# Fitting a minibinder to a Legionellales ester cyclase

How can a small protein cover greasy side chains while satisfying the charges beside them? On this ester cyclase from Legionellales, the site lies largely on strands, where aliphatic and aromatic residues mingle with acidic and basic ones.

Target sequence: MENLSLIKKYQNFVWDQKNSGVINDFFCEEAVIYTATKQTRSISEFKKVIESWFIGFPQLKLYWDDYICDGDKVVVRWHAQGRHDGDFLGFTPTYKNIDYSGVTIYQLAKDKIVKYWAFADMAHIKAQLIK

Starting binder, 71 residues: MKKLRLKLRLIRRDEDGEYIYDFELVPSEDASKEKRLKYYDLLFDLGEIFKNQYPEDDVSVTYSLTKEDDD

Computed backbone of the complex, before any changes:
Amino acid sequence: MENLSLIKKYQNFVWDQKNSGVINDFFCEEAVIYTATKQTRSISEFKKVIESWFIGFPQLKLYWDDYICDGDKVVVRWHAQGRHDGDFLGFTPTYKNIDYSGVTIYQLAKDKIVKYWAFADMAHIKAQLIK
Amino acid sequence: MKKLRLKLRLIRRDEDGEYIYDFELVPSEDASKEKRLKYYDLLFDLGEIFKNQYPEDDVSVTYSLTKEDDD
């Protein structure tokens, strides 16, 4: 349950409160990070990816739907809602409301995230922005 | 006692190369039937999300279920 508590704290501080500045508290320095938009290998790159979501969707709201704790991994099914109020992935603001879903997998060691995989339905996001 | 091991392989190929994601997830020994069904449901959702994350790329999702001796 220590791993689940860490992940819930990470989710709350970084995604719920939109505070990318505290990411270093949760990730080991050499963490391997795969994001939905681009693989990154550094925490500084990951911060920029997270900030790009908050720029595009300043009122982004995530809902953490299900957790599975399995050995050294935590798997989370989630969904999100937001309004497209800023630049995002080459789209200028459309002001459309979007919703989308995803899954994130965390691998932990020594109370730090050592590997991170985020998957999101990017086709569904883009379809909503184009229409 | 034997453990059921579910391995999930996600593959995406684009002009830059091949990206492989290998996961091995083992439901806890005392997991209820309901928890095991949620586990499989989550893995199905992951596969569908992965296909839609890269809809124009060559993608594949593979599930492997194996039984292994508990040592």

The binder meets the site mainly with its first helix and second strand. Each trial mutates the current lead, initially this starting binder, and is compared with it. All structures and outcomes here are a model's predictions, not laboratory measurements.

## Trial 1: V26S

Q: What does V26S do in the loop after the second strand?

A: Predicted binding is stronger, and this becomes the current lead. Either residue hydrogen-bonds through its backbone to target D70, while binder D41 loses its salt bridge and L42 its packing with target R77. These contacts do not explain the gain.

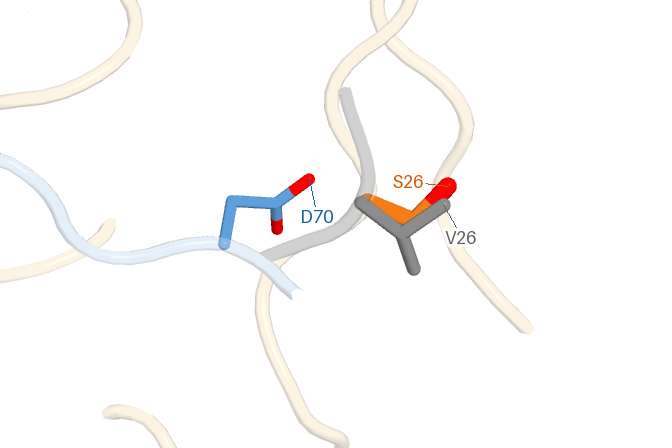
V26S near target D70, with the old side chain gray, the new one orange and target residues blue. Throughout, dashed lines are the polar contacts of just the one model drawn; a bond that most other predictions lack is treated as absent in the text.

## Trial 2: Q53N

Q: How does Q53N, which shortens a helix side chain, fare?

A: It is predicted to impair binding and is dropped. The shorter amide adds hydrogen bonds to the backbone of target M122 and A123 but stops packing on A36 and F119. Binder N52 also loses its bonds to target D121 and A123, so the losses may outweigh the gains.

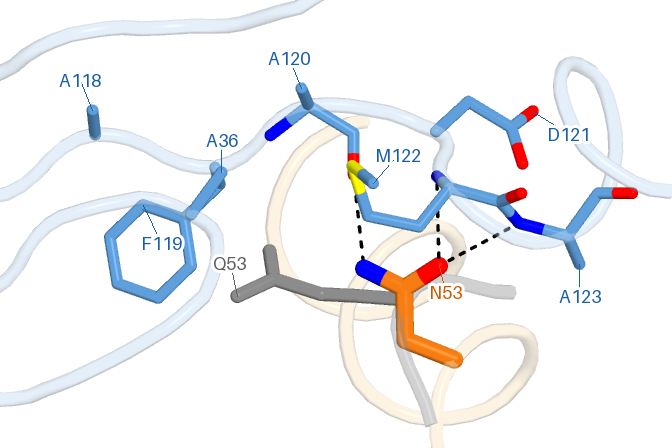
Q53N with target A36 and A118 through A123.

## Trial 3: Y21F+L42I

Q: What follows from Y21F+L42I, in the second strand and the helix?

A: Predicted binding is improved, giving a new lead. Without its hydroxyl, the ring at 21 leaves target Y34, keeps W117 and reaches I105 and F119, a plausible home for a nonpolar ring. I42 keeps target I68 and trades V75 for R77. Neither mutation can be credited separately.

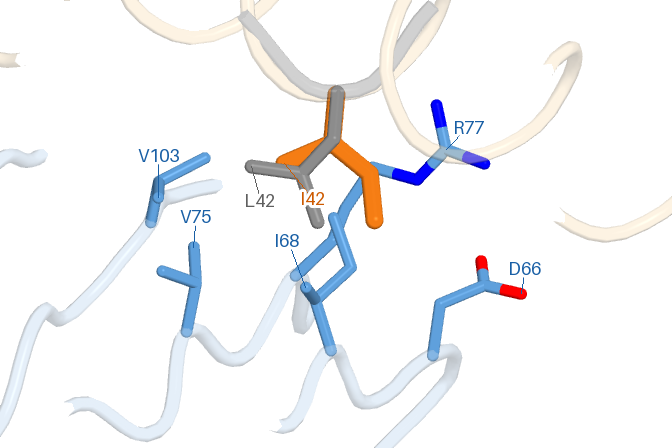
L42I among target D66, I68, V75, R77 and V103.

## Trial 4: D41S+F50Y+Q53N

Q: How does the helix respond to D41S+F50Y+Q53N?

A: The design is more likely to bind, by the model, and all three mutations are carried forward. S41 hydrogen-bonds to target R77, which D41 only grazed, and Y50 packs on target F119 as F50 did. N53 bonds to the backbone of target A120, M122 and A123, and this time binder N52 keeps its hydrogen bond to target D121. Since Q53N was unfavorable in trial 2, its value may depend on context.

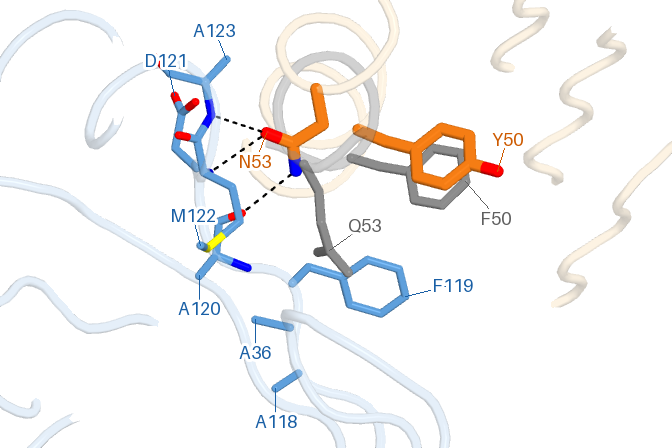
Q53N and F50Y with target A36 and A118 through A123.

## Trial 5: F21Y+D45F+N53G

Q: What happens with F21Y+D45F+N53G, spanning strand and helix?

A: Predicted binding is much weaker, and the lead stands. The pose shifts, with Y21 moving from target I105, W117 and F119 to Y34 and T35. F45 packs on target S101 through V103 but cannot replace the salt bridge to R77, and G53 loses the amide's hydrogen bonds. Any of these could contribute.

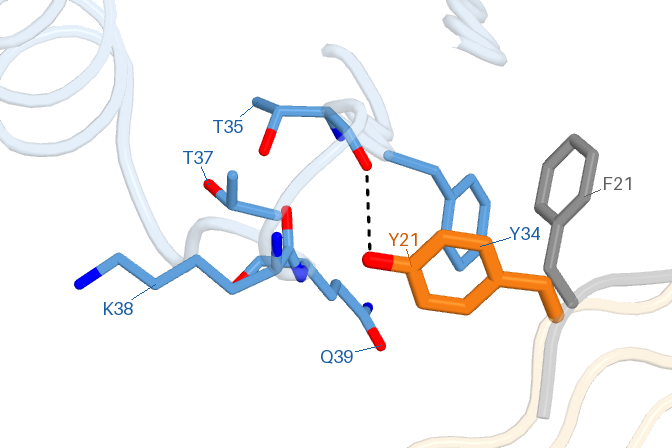
F21Y near target Y34, T35 and T37, with the old binder laid onto the new pose.

## Trial 6: L10F+I42L

Q: What is the effect of L10F+I42L, in the first strand and the helix?

A: The pair is predicted to be strongly deleterious and is discarded. F10 scarcely reaches target F119, which L10 packed against, and L42 gives up target I68 and R77 for V75. Binder F21 and F23 lose packing too, suggesting a disturbed fit along the strands.

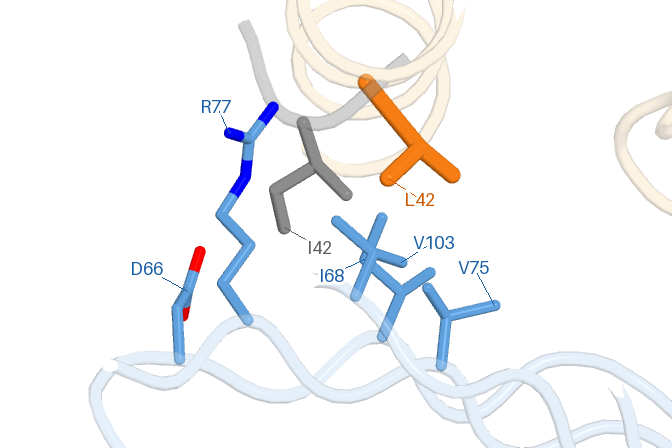
I42L among target D66, I68, V75, R77 and V103.

## Trial 7: F21E+L25Y+K38R

Q: How does F21E+L25Y+K38R compare with the current lead?

A: Predicted binding is sharply reduced, so the lead stays. E21 keeps target W117 but loses I105 and F119, and Y25 loses target I68. R38 forms a salt bridge with target D66 but drops lysine's bond to the Y67 backbone. A carboxylate beside a hydrophobic patch is one plausible cost.

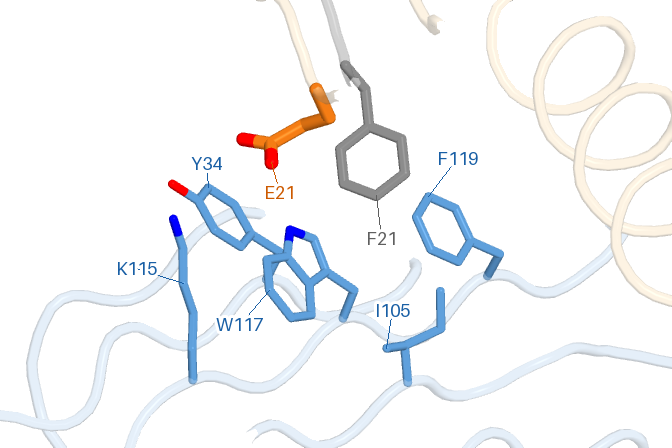
F21E with target Y34, I105, K115, W117 and F119.

## Trial 8: S28P

Q: Does S28P, in the loop before the helix, matter?

A: Predicted binding is essentially unchanged, and S28 stays. Neither residue contacts the target steadily. Binder K38 loses its bond to the target Y67 backbone, apparently at little cost.

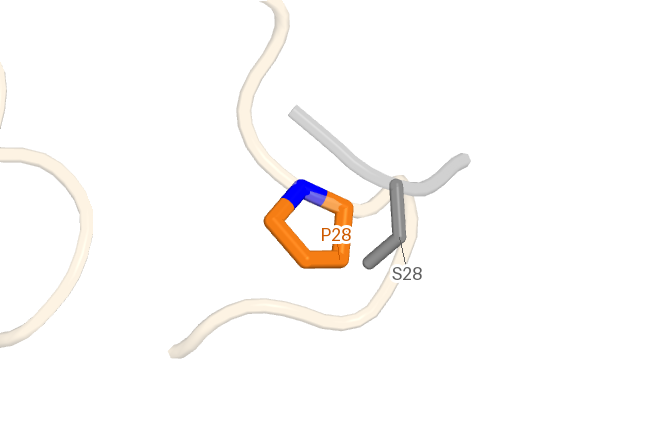
S28P, with no target residue close enough to draw.

## Trial 9: E15K

Q: What about E15K, a charge reversal in the loop between the first two strands?

A: It is predicted to be neutral and is not kept. Neither side chain holds a target contact, which probably explains why the charge matters little.

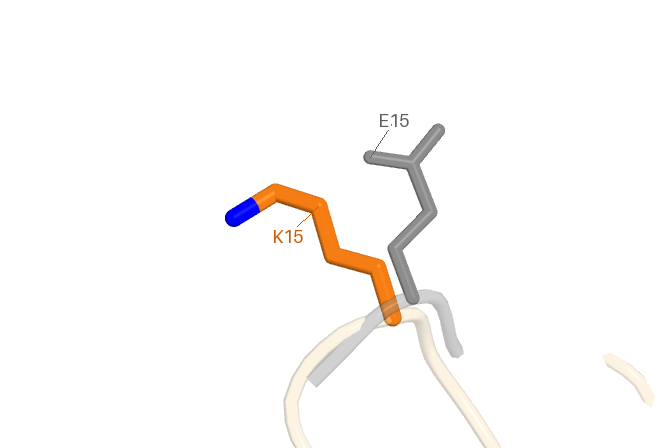
E15K, with no target residue close enough to draw.

## Trial 10: Y39R+I49Y

Q: How do the helix mutations Y39R+I49Y fare?

A: The design is far less likely to bind, by the model, and is set aside. Previously Y39 packed on target I68, and I49 on target G102 and F119 through D121. The model cannot place the mutant reliably, so added charge and added bulk remain only candidate causes.

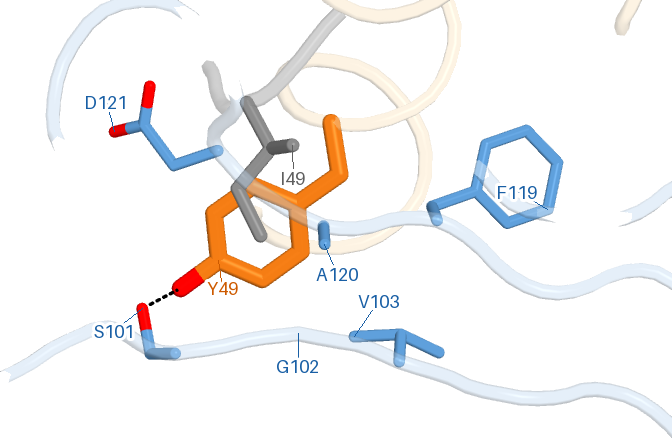
I49Y with target S101 through V103 and F119 through D121.

## Trial 11: L25M+I42L

Q: What comes of L25M+I42L, in the second strand and the helix?

A: Predicted binding is about the same, and the lead is retained. Flexible M25 adds target C69, K73 and V75 to leucine's contacts, and L42 adds V75, while binder L46 loses target I105. Leucine at 42 is tolerable here, which casts suspicion on L10F in trial 6.

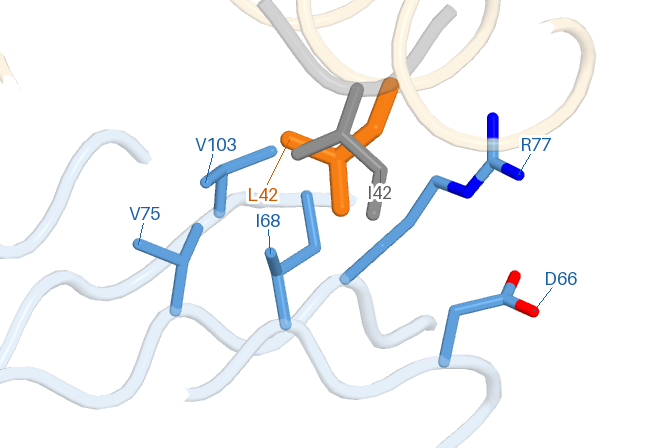
I42L among target D66, I68, V75, R77 and V103.

## Trial 12: I49F

Q: What does I49F do on its own in the helix?

A: It is predicted to impair binding severely and is rejected. The ring keeps isoleucine's partners and adds target S101 and V103, yet broader contact brings no benefit. A flat, bulky side chain may fit poorly so near the target backbone at G102 and A120.

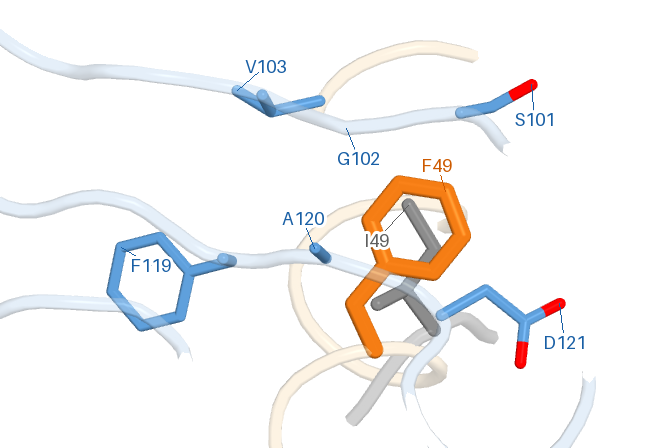
I49F with target S101 through V103 and F119 through D121.

## Trial 13: Y39F+I42Q

Q: How do Y39F+I42Q, about a helical turn apart, affect the design?

A: Predicted binding is far weaker, and neither is kept. Both original residues packed on target I68, with I42 also reaching R77 and V103. No reliable pose emerges. A polar amide at a hydrophobic contact is a reasonable suspect, though Y39F is not tested alone.

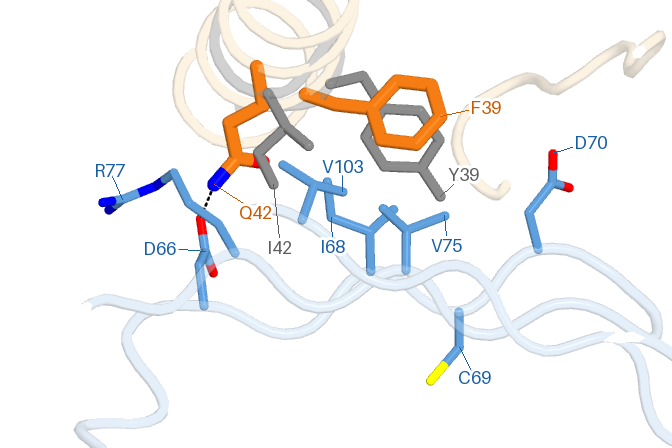
I42Q and Y39F with target D66, I68, V75, R77 and V103.

## Trial 14: L10F+I49M

Q: What results from L10F+I49M, in the first strand and the helix?

A: Predicted binding is greatly reduced, leaving the lead in place. F10 still packs on target F119, and M49 keeps isoleucine's partners, but binder F21 and L46 both lose target I105. Both designs containing L10F fare badly, although I49M could also be responsible here.

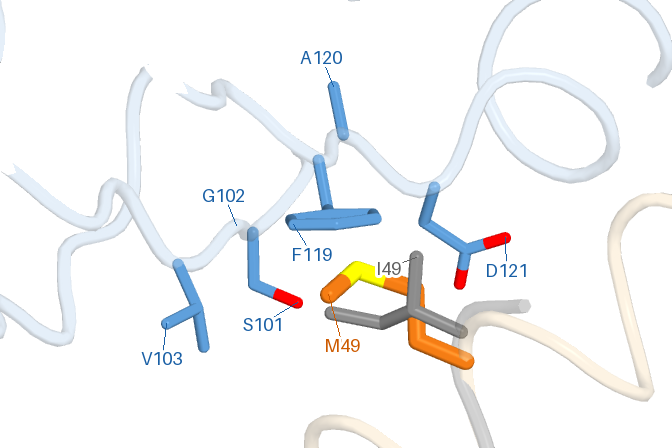
I49M with target S101 through V103 and F119 through D121.

## Trial 15: I49H

Q: How does I49H, a polar ring in the helix, perform?

A: It is predicted to be deleterious, though less so than I49F, and I49 stays. H49 gains target S101 but loses D121, and binder N53 loses its bonds to target A120 and A123. Taken together, the variants at 49 suggest that isoleucine's compact, branched shape matters.

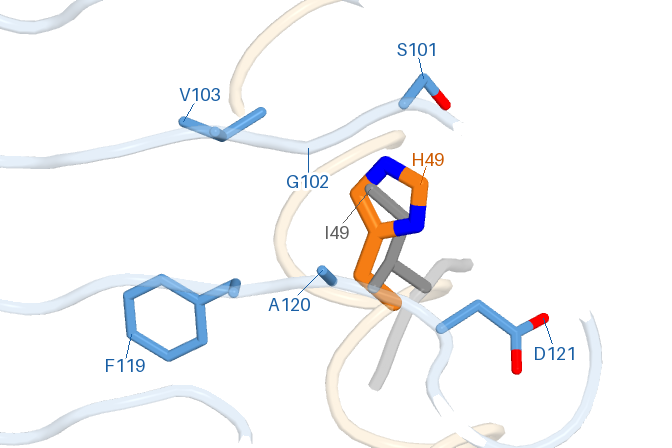
I49H with target S101 through V103 and F119 through D121.

## Trial 16: F21M+F23Y+E24L

Q: What does F21M+F23Y+E24L do to the second strand?

A: The model finds this design much less likely to bind, and the lead holds. M21 swaps target I105 for Y34. Y23 leaves target K73 and V75 for W117 and F119, hydrogen-bonding to W117, while position 24 stays peripheral. The new bond may not repay the rearranged packing.

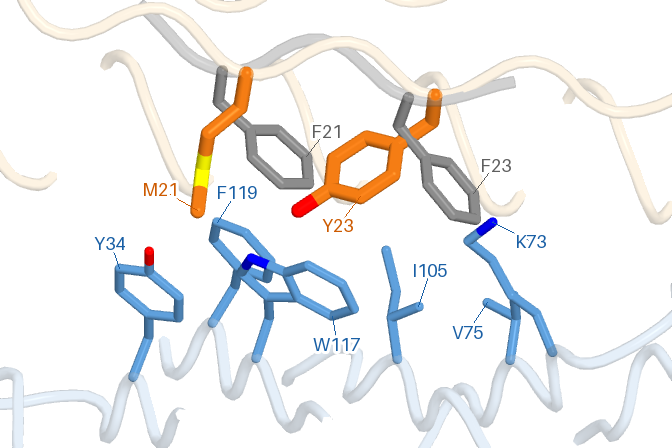
F23Y and F21M with target Y34, K73, V75, I105, W117 and F119.

## Trial 17: Y39I+S41E+D45E

Q: What happens when the helix carries Y39I+S41E+D45E?

A: Predicted binding is much weaker, and the set is dropped. I39 still packs on target I68, and E45 keeps the salt bridge to target R77, but E41 loses serine's hydrogen bond and finds no steady partner. Extra negative charge near an arginine guarantees nothing, though the individual effects cannot be separated.

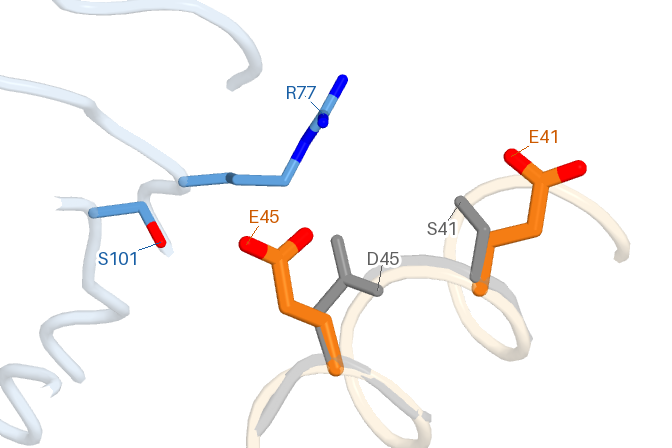
D45E and S41E with target R77 and S101.

## The final design

The best design is the lead from trial 4, carrying Y21F+V26S+D41S+L42I+F50Y+Q53N. Its predicted binding is far stronger than the starting binder's, and the model is confident in the interface.

Final sequence: MKKLRLKLRLIRRDEDGEYIFDFELSPSEDASKEKRLKYYSILFDLGEIYKNNYPEDDVSVTYSLTKEDDD

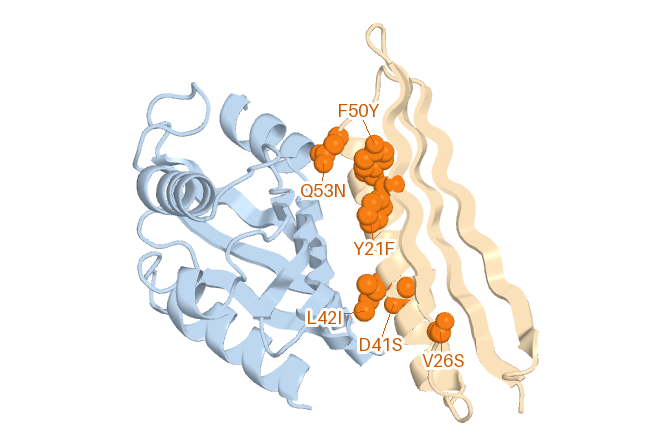
The final complex, with the target pale blue, the binder pale orange and side chains that differ from the start as orange spheres.

## What this target wants

The predictions favor a well-fitted hydrophobic center. Binder L10, F21, L46 and Y50 gather around target F119, while F23 covers target V75 and I105. Binder L25, Y39 and I42 cover target I68, with leucine at 42 tolerated alongside M25. The clearest preference is for isoleucine at 49, against target G102 and A120.

At the rim, the favored design uses short polar side chains: S41 and D45 for target R77, N52 for target D121, and N53, in the right context, for the nearby backbone. Serine is favored over valine at 26, while the mutations tried at 15 and 28 make little difference.

The predictions argue against rings at 49. Less certainly, because these mutations came in combinations, they disfavor phenylalanine at 10, replacing F21, glutamine at 42, and giving up the polar contacts at 41, 45 and 53.